# Side-chain replacements in a nanobody against a CENP-V/GFA domain-containing protein

The target was a CENP-V/GFA domain-containing protein from Gammaproteobacteria.

Target sequence: MDSYDGNCGCGKVTFSLSLPKLLHQYSPRKCDCDFCVARDIAYLSDPEGLLDIECSEPLDVQRQGSDQAEFVSCPHCKSVIAATFQAREKRVGAVNAALLQARSALGESMVVSPKVLTPAQKVARWQTLWLTVKMPGGARR

Starting nanobody, numbered sequentially rather than by an antibody scheme: QVQLVESGGGLVQAEGSLRLSCLVSGDTSKVIFMGWYRQAPGKQREFVARINSKGRTKYADSVRGRFTISKDNSKKTLYLQMGSLQPEDTAVYYCRLLRRDDYWGQGTQVTVSS

Predicted starting complex, target first:
């Protein structure tokens, strides 16, 4: 397991990403939904990985339209840190790869279209691809 | 499982020093990091310092330069050396051990008088 640091644009939110592979072995996934396209987000995850998010204030947590995922953002600068989903026993998610300090070491991004999946298929996909997320309690909605 | 027991808290005057210890018992395999967090009355628990399994450290801005995190693997003990203490450092300090599961100690009170 190697650890990689990142932060939001203003520095108020920091995180540590633990991955079983080197960064160059990962290709971030660009979601083609309107929310993610407007923000140019490419997501990074590994089911054996872990994301630990730190902030001294409650994090912003928002859903978009009918989407089941919760987007975790900086309460100050509004940078999207991760897309997450609260499964029964743990929270899973994928981190915004642009926020990694070592982001230049990542492989080439690829476009994906999860929007063609049913709600149940999306949840199944997240549970097989996304990493474990740890974050402070007391999120703002 | 894992148990964490903090010690070394107490009352200290401003500009003083304290050393916190966290004794770890149980299975310490596959630890991602250990760290110190603190919670002042009426505030959220906040990050203070962490150290990963390879010894790389990180500090909150408010404590950088004044606090030093370290560990002794042979004693299974995590340390926080706190120097130049100020009244704003008054809090309950918690030891955390993160692996797939997340473990927290009971906390130790640090009170800094002016």
């Amino acid at each position: 397991m190697d650890s990689y640091d990142g932060n939001c644009g203003c520095g108020k939110v920091t995180f540590s990403l633990s991955l079983p592979k080197l960064l160059h072995q990962y290709s971030p996934r660009k979601c083609d939904c309107d929310f993610c396209v407007a923000r140019d987000i490419a997501y990074l995850s590994d089911p054996e990985g872990l994301l630990d998010i730190e902030c001294s204030e409650p994090l912003d947590v928002q859903r978009q339209g009918s989407d089941q995922a919760e987007f975790v953002s900086c309460p100050h600068c509004k940078s999207v840190i991760a897309a997450t989903f609260q499964a029964r026993e743990k929270r899973v998610g994928a981190v915004n790869a642009a926020l990694l300090q070592a982001r230049s070491a990542l492989g080439e991004s690829m476009v994906v279209s999860p929007k063609v999946l049913t709600p149940a298929q999306k949840v199944a996909r997240w549970q097989t691809l996304w990493l474990t997320v740890k974050m402070p309690g007391g999120a703002r909605r | 499982q894992v148990q964490l027991v903090e010690s070394g808290g107490g009352l200290v005057q401003a500009e003083g020093s304290l050393r916190l210890s966290c004794l770890v018992s149980g299975d310490t395999s596959k630890v991602i990091f250990m760290g110190w967090y603190r919670q002042a009355p009426g505030k959220q628990r906040e990050f203070v310092a962490r150290i990963n399994s390879k010894g790389r450290t990180k500090y909150a801005d408010s404590v950088r330069g004044r606090f030093t995190i370290s560990k002794d693997n042979s004693k299974k003990t995590l340390y926080l050396q706190m120097g130049s203490l100020q009244p704003e450092d008054t809090a309950v300090y918690y030891c955390r051990l993160l692996r797939r599961d997340d473990y927290w100690g009971q906390g130790t009170q640090v009170t800094v008088s002016s």

All structures and changes in binding described here were computed from modelled interfaces, not measured.

## N52->A/L98->I

The starting nanobody served as the first reference. Its N52, in CDR2, grazed target S3, while L98, in CDR3, lay against target L50, D52 and K134. Together, the replacements were predicted to impair binding severely, and no reliable pose emerged. Isoleucine branches closer to the backbone than leucine and may have fitted poorly, although the lost asparagine could also have mattered.

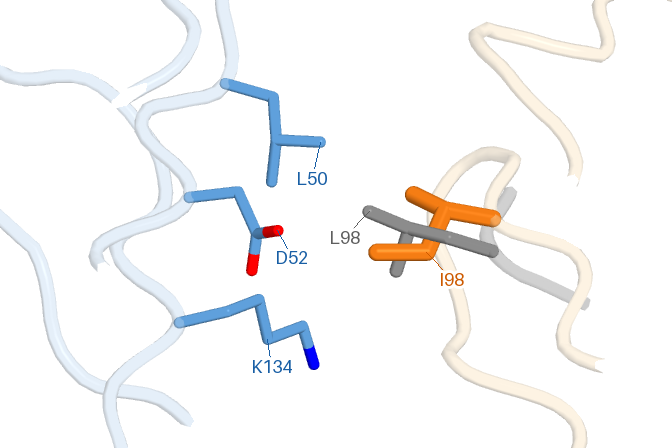
L98->I beside target L50, D52 and K134, with the old side chain gray, the new one orange and target residues blue. These views use one predicted model apiece and draw its polar contacts as dashes; the text counts only contacts that most of the models share.

## R56->K/R96->F

Binder R56, in CDR2, hydrogen-bonded to the backbone of target S3, and R96, in CDR3, formed salt bridges with target D52 and E54. The predicted effect was strongly negative, leaving the binding geometry uncertain. Phenylalanine cannot balance neighboring carboxylates as arginine does, which offered a plausible explanation.

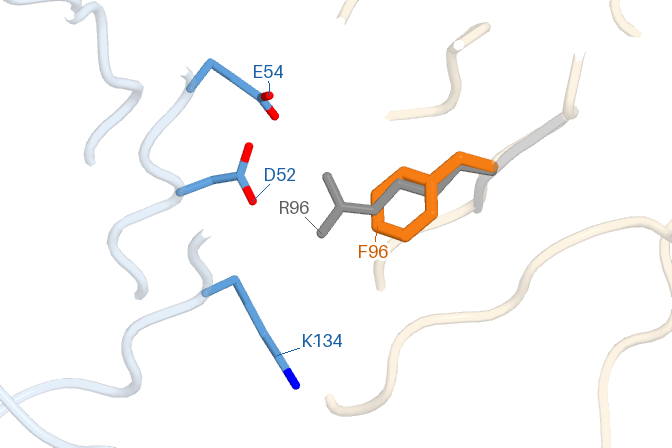
R96->F with target D52, E54 and K134.

## R96->N/R100->N

This variant replaced binder R96, the partner of target D52 and E54, along with R100, which hydrogen-bonded to target T132 but sat near the like charge of target K90. It was expected to be a much weaker binder and could not be placed reliably. Any relief of repulsion was probably outweighed by the loss of arginine's reach and charge at the acidic pair.

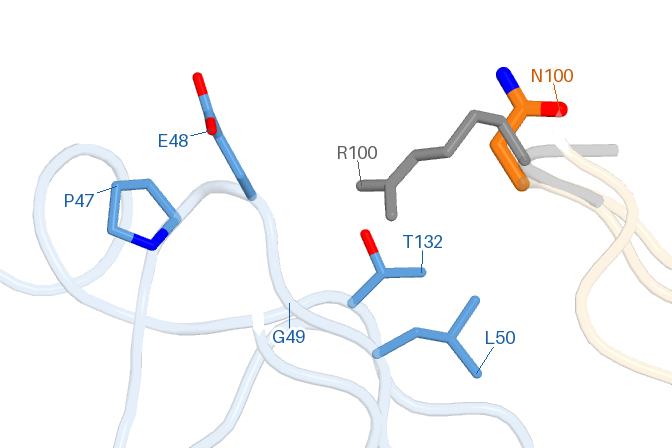
R100->N near target E48, L50 and T132.

## F33->Y/K58->F

In CDR1, binder F33 rested against target D52. In CDR2, K58 made only glancing contact with target D5 and T14. The pair was predicted to improve binding greatly, and the variant became the reference.

Binder Y33 now hydrogen-bonded to target D52 and packed against S16, while binder F58 covered target D5, T14 and Q101. Nearby, binder R50 gained contacts with target S16 and the F15 backbone, and binder N52 bonded to target D2. Some contacts disappeared, including the salt bridge from binder K54 to target D2. The added hydroxyl and the broad ring probably seated both loops better, but their contributions could not be separated.

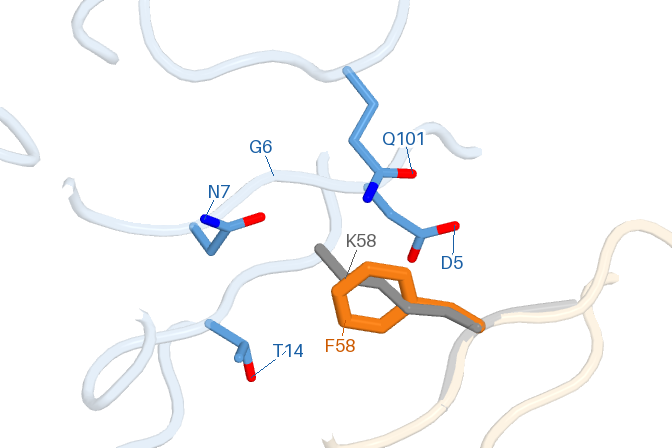
K58->F among target D5, G6, N7, T14 and Q101.

## R56->N/F58->L

In the new reference, binder R56 paired with target D2 and bonded to the S3 backbone, while F58 covered target D5, T14 and Q101. These replacements were expected to reduce affinity sharply. No dependable complex was obtained, perhaps because asparagine lacked the charge and length to engage target D2 and leucine offered no flat face for packing.

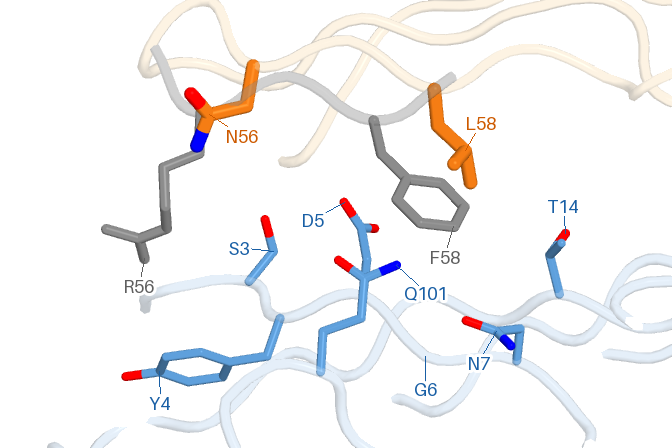
R56->N/F58->L near target S3, D5, T14 and Q101.

## R50->P/R56->K

Binder R50, in CDR2, formed a salt bridge with target D5, bonded to the F15 backbone and leaned on S16. Binder R56 engaged target D2 and S3. The combination was predicted to be highly damaging, and the pose was unresolved. Proline can supply neither the charge nor the hydrogen bonds of R50, and it may also have distorted the nanobody's backbone.

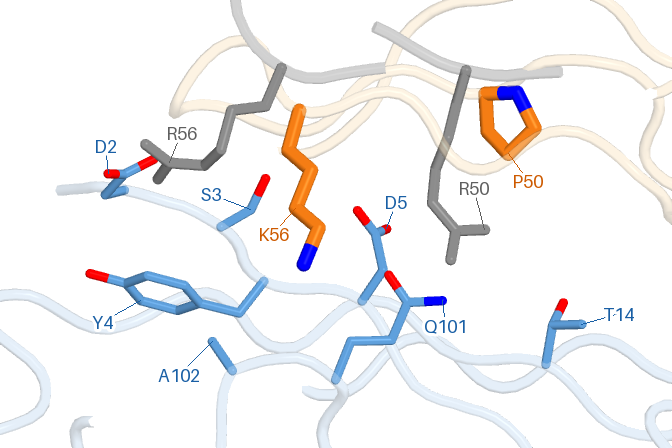
R50->P/R56->K near target D2, S3, D5 and T14.

## R56->S/D102->Y

Here binder R56, which held target D2 and the S3 backbone, was shortened to serine. D102, a CDR3 residue that just brushed target K134, became tyrosine. A large loss of affinity was predicted, with no convincing placement on the target. Each replacement removed a charge complementary to a nearby target residue, so either could have contributed.

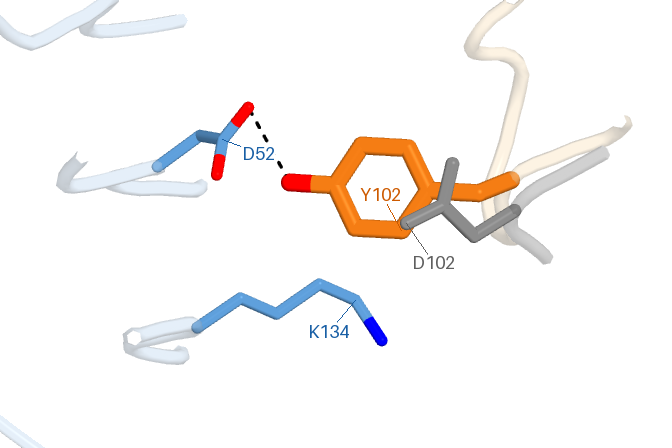
D102->Y beside target D52 and K134.

## N52->L/F58->Y

Binder N52 hydrogen-bonded to target D2 and S3, including the S3 backbone, and F58 packed against target D5, T14 and Q101. This variant was expected to be a far weaker binder, and its orientation remained uncertain. Leucine resembles asparagine in size but has no side-chain hydrogen-bonding groups, a likely handicap here. Whether position 58 could accept a hydroxyl remained open.

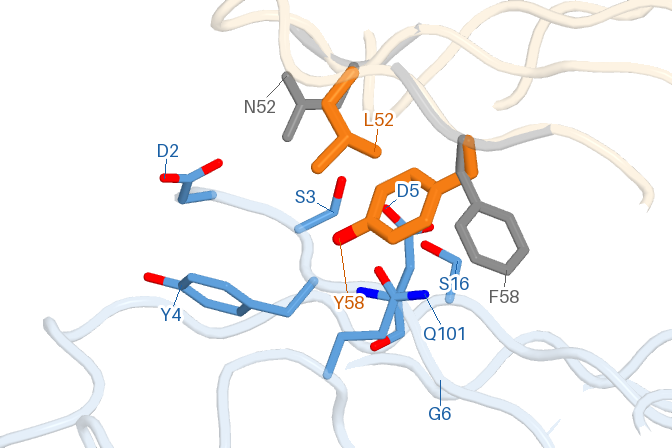
N52->L/F58->Y near target D2, S3, D5 and Q101.

## K54->F/R56->F

Both of these CDR2 residues met target D2, K54 through packing and R56 through a salt bridge. R56 also bonded to the target S3 backbone. The aromatic pair was predicted to impair binding greatly and gave no trustworthy pose. Neutral rings probably suited this acidic, polar end of the target poorly.

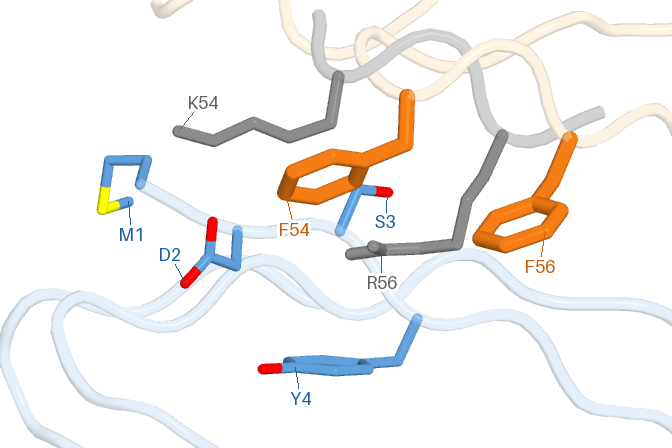
K54->F/R56->F beside target M1, D2, S3 and Y4.

## K54->E/F58->S

Binder K54 lay against target D2, and F58 spread over target D5, T14 and Q101. Replacing them had a strongly negative predicted effect, and the model found no clear binding mode. Glutamate may have been repelled by target D2, while serine was probably too small to cover the surface beneath the ring.

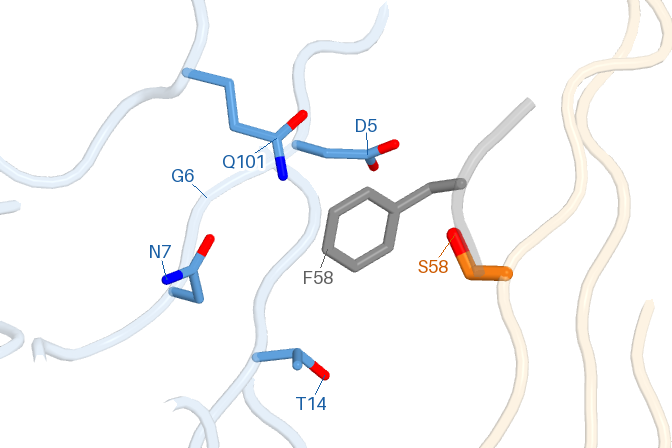
F58->S with target D5, G6, N7, T14 and Q101.

## L98->R/R99->G

In CDR3, binder L98 packed against target D52 and K134, whereas R99 had no persistent partner on the target. The replacements were expected to enhance affinity substantially, and this variant became the reference.

Binder R98 formed a salt bridge with target D52, and G99 only skimmed target L50. Elsewhere, binder I32 gained contact with target M1, and framework Q44 bonded to the backbones of target S56 and G137. The hydrogen bond from binder Y37 to target E54 was among the contacts lost. In effect, a positive charge had moved from an unengaged position to one facing a carboxylate. That was a plausible source of the gain, though glycine may also have helped the loop adjust.

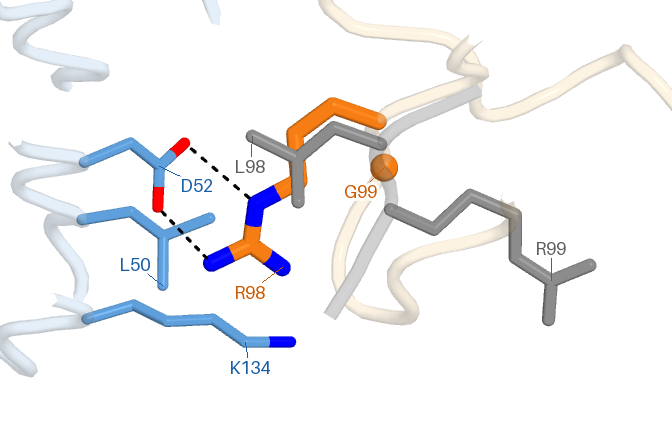
L98->R/R99->G beside target L50, D52 and K134.

## F58->R/R96->Q

Binder F58 now rested on target D5, G6 and Q101, and R96 still formed salt bridges with target D52 and E54. The variant was predicted to impair binding severely.

The pose shifted. Binder R58 paired with target D5 and bonded to S16, but Q96 made no lasting contact, and binder Y33 lost its hydrogen bond to target D52. The new salt bridge apparently could not compensate for losing the ring and loosening the hold on the acidic pair.

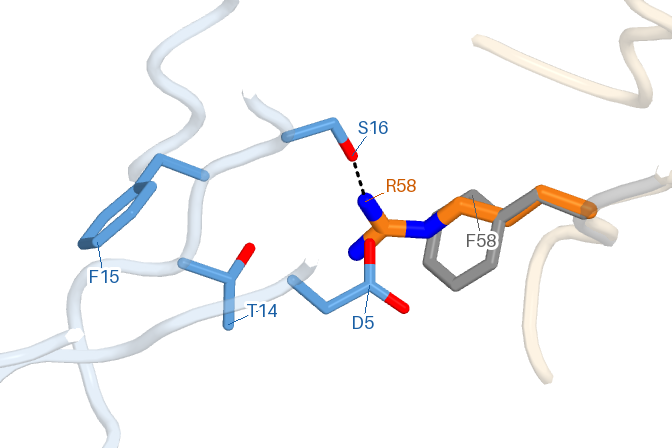
F58->R with target D5, T14, F15 and S16.

## R56->K/F58->E

Binder R56 by now only grazed target D2, S3 and Y4, while F58 covered target D5, G6 and Q101. The two replacements were predicted to be very damaging, and no reliable complex resulted. Glutamate both removed the ring and introduced a negative charge near target D5, making it the more obvious suspect, although the lysine was not tested alone.

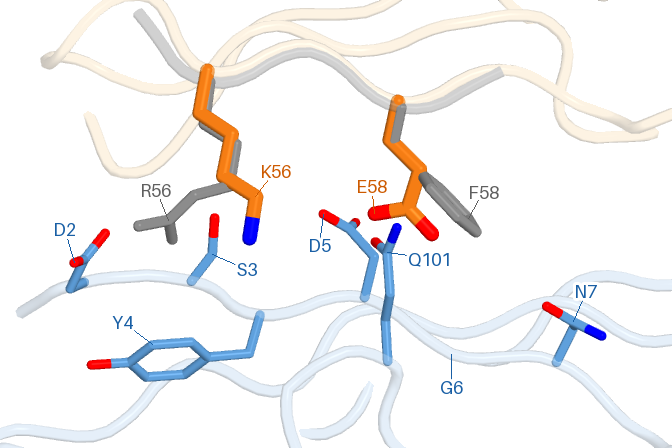
R56->K/F58->E near target D2, S3, D5, G6 and Q101.

## I32->R/Y33->F

In CDR1, binder I32 packed against target M1, S3 and S18. Its neighbor Y33 touched target S16 and hydrogen-bonded to D52. The predicted effect of replacing both was large and negative.

Binder R32 nevertheless made a salt bridge with target D52, bonded through its backbone to S3, and packed against M1, S18 and L50. Binder F33 stayed on target S16 but could not bond to D52, and framework Q44 lost its backbone bonds to the target. Arginine may have been a poor substitute for the tyrosine hydroxyl, though the contacts did not fully explain so large a decline.

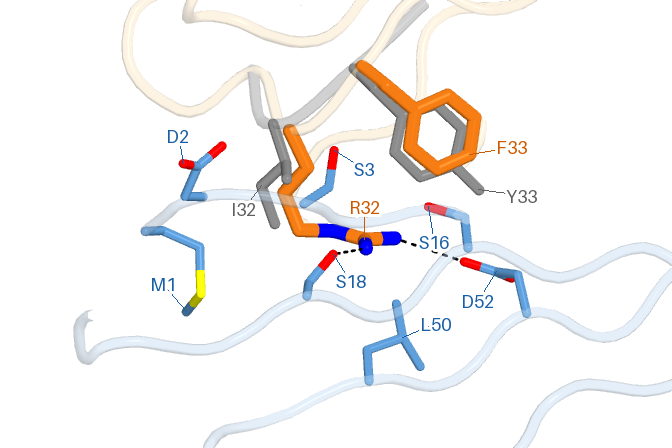
I32->R/Y33->F among target M1, S3, S16, S18, L50 and D52.

## R50->L/R56->K

In this reference, binder R50 bridged target D5 and E54 while also contacting S16 and the F15 backbone. Binder R56 lay loosely beside target D2, S3 and Y4. The variant was expected to be a much weaker binder and lacked a credible pose. Leucine avoids proline's backbone constraints, so this result suggested that the charge and hydrogen bonds of R50 mattered. However, R56->K had accompanied both replacements.

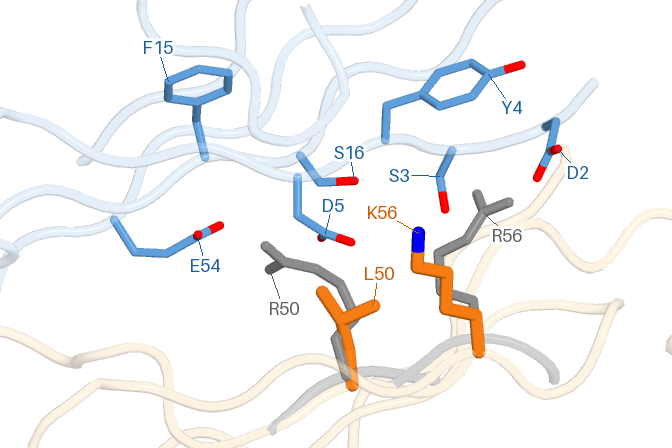
R50->L/R56->K near target D2, S3, D5, F15, S16 and E54.

## I32->F/Y33->M

Binder I32, against target M1, S3 and S18, was enlarged to a ring. Y33, which touched target S16 and bonded to D52, became a flexible methionine. These changes were expected to reduce affinity, though the decline was not severe.

Binder F32 packed against target M1, S18 and L50, but M33 only brushed target S3 and S16. Extra packing, including binder F47 on target E54, may have partly offset the loss of the tyrosine's ring and hydrogen bond.

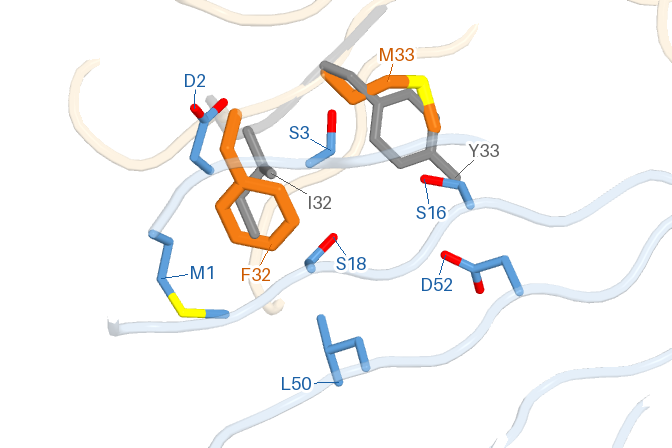
I32->F/Y33->M among target M1, S3, S16, S18, L50 and D52.

## I32->N/R100->L

Binder I32 contacted target M1, S3 and S18, while R100 bonded to the backbone of target E48 and lay along L50. The pair was predicted to impair binding markedly.

Binder N32 remained against target M1 and S18, adding a hydrogen bond to the latter. L100 had no consistent contact, and the salt bridge between binder D102 and target K134 disappeared. Losing the long arginine may have loosened this end of CDR3, although the polar residue at position 32 could have shared responsibility.

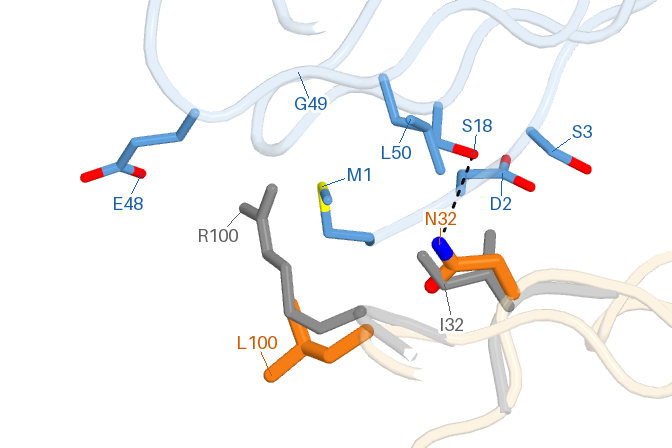
I32->N/R100->L near target M1, S3, S18, E48 and L50.

## Y33->H/R50->Y

Binder Y33 bonded to target D52, and R50 linked target D5, E54 and the F15 backbone. Both touched target S16. The predicted effect was strongly negative, with no well-defined pose. Histidine may have been too short to stand in for tyrosine, and the neutral tyrosine at position 50 could not reproduce the salt bridges.

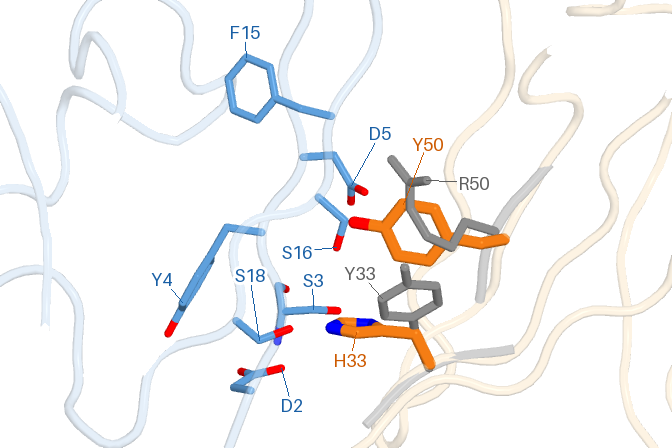
Y33->H/R50->Y near target D5, F15, S16 and S18.

## The final design and the target's preferences

The best design carried F33->Y/K58->F/L98->R/R99->G. It was expected to be a much stronger binder than the starting nanobody, and its interface was modelled with confidence.

Final sequence: QVQLVESGGGLVQAEGSLRLSCLVSGDTSKVIYMGWYRQAPGKQREFVARINSKGRTFYADSVRGRFTISKDNSKKTLYLQMGSLQPEDTAVYYCRLRGRDDYWGQGTQVTVSS

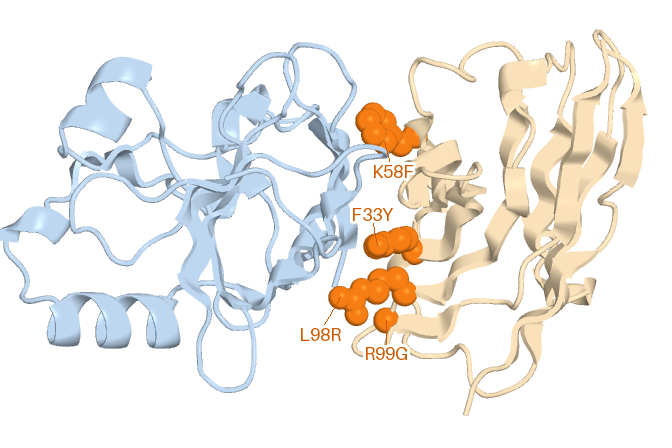
The whole final complex, with the target pale blue, the binder pale orange and side chains that differ from the start as orange spheres.

The predictions favored long, positively charged side chains facing the carboxylates on the target's strands. Binder R50 spanned target D5 and E54, R96 engaged target D52 and E54, and R98 added to the hold on target D52. Placement seemed to count for more than total charge, since variants with arginine at binder position 32 or 58 fared poorly despite new salt bridges.

The favored aromatic residues were tyrosine at binder position 33, packing on target S16 and bonding to D52, and phenylalanine at position 58, covering target D5, G6 and Q101. Near the target's N-terminus, the predictions supported compact hydrophobic packing from binder I32, hydrogen bonding from N52, and keeping K54 and R56, although R56's light final contacts did not explain its apparent value. In CDR3, they favored a small residue at 99, R100 reaching the target E48 backbone, and D102 opposite target K134. Framework Y37, Q44, E46 and F47 completed the interface but were never varied.

The predictions disfavored removing the central arginines, placing acidic residues near target D2 or D5, and exchanging hydrogen-bonding side chains for purely hydrophobic ones. Because every variant contained two replacements, these preferences were better supported in combination than at any single position.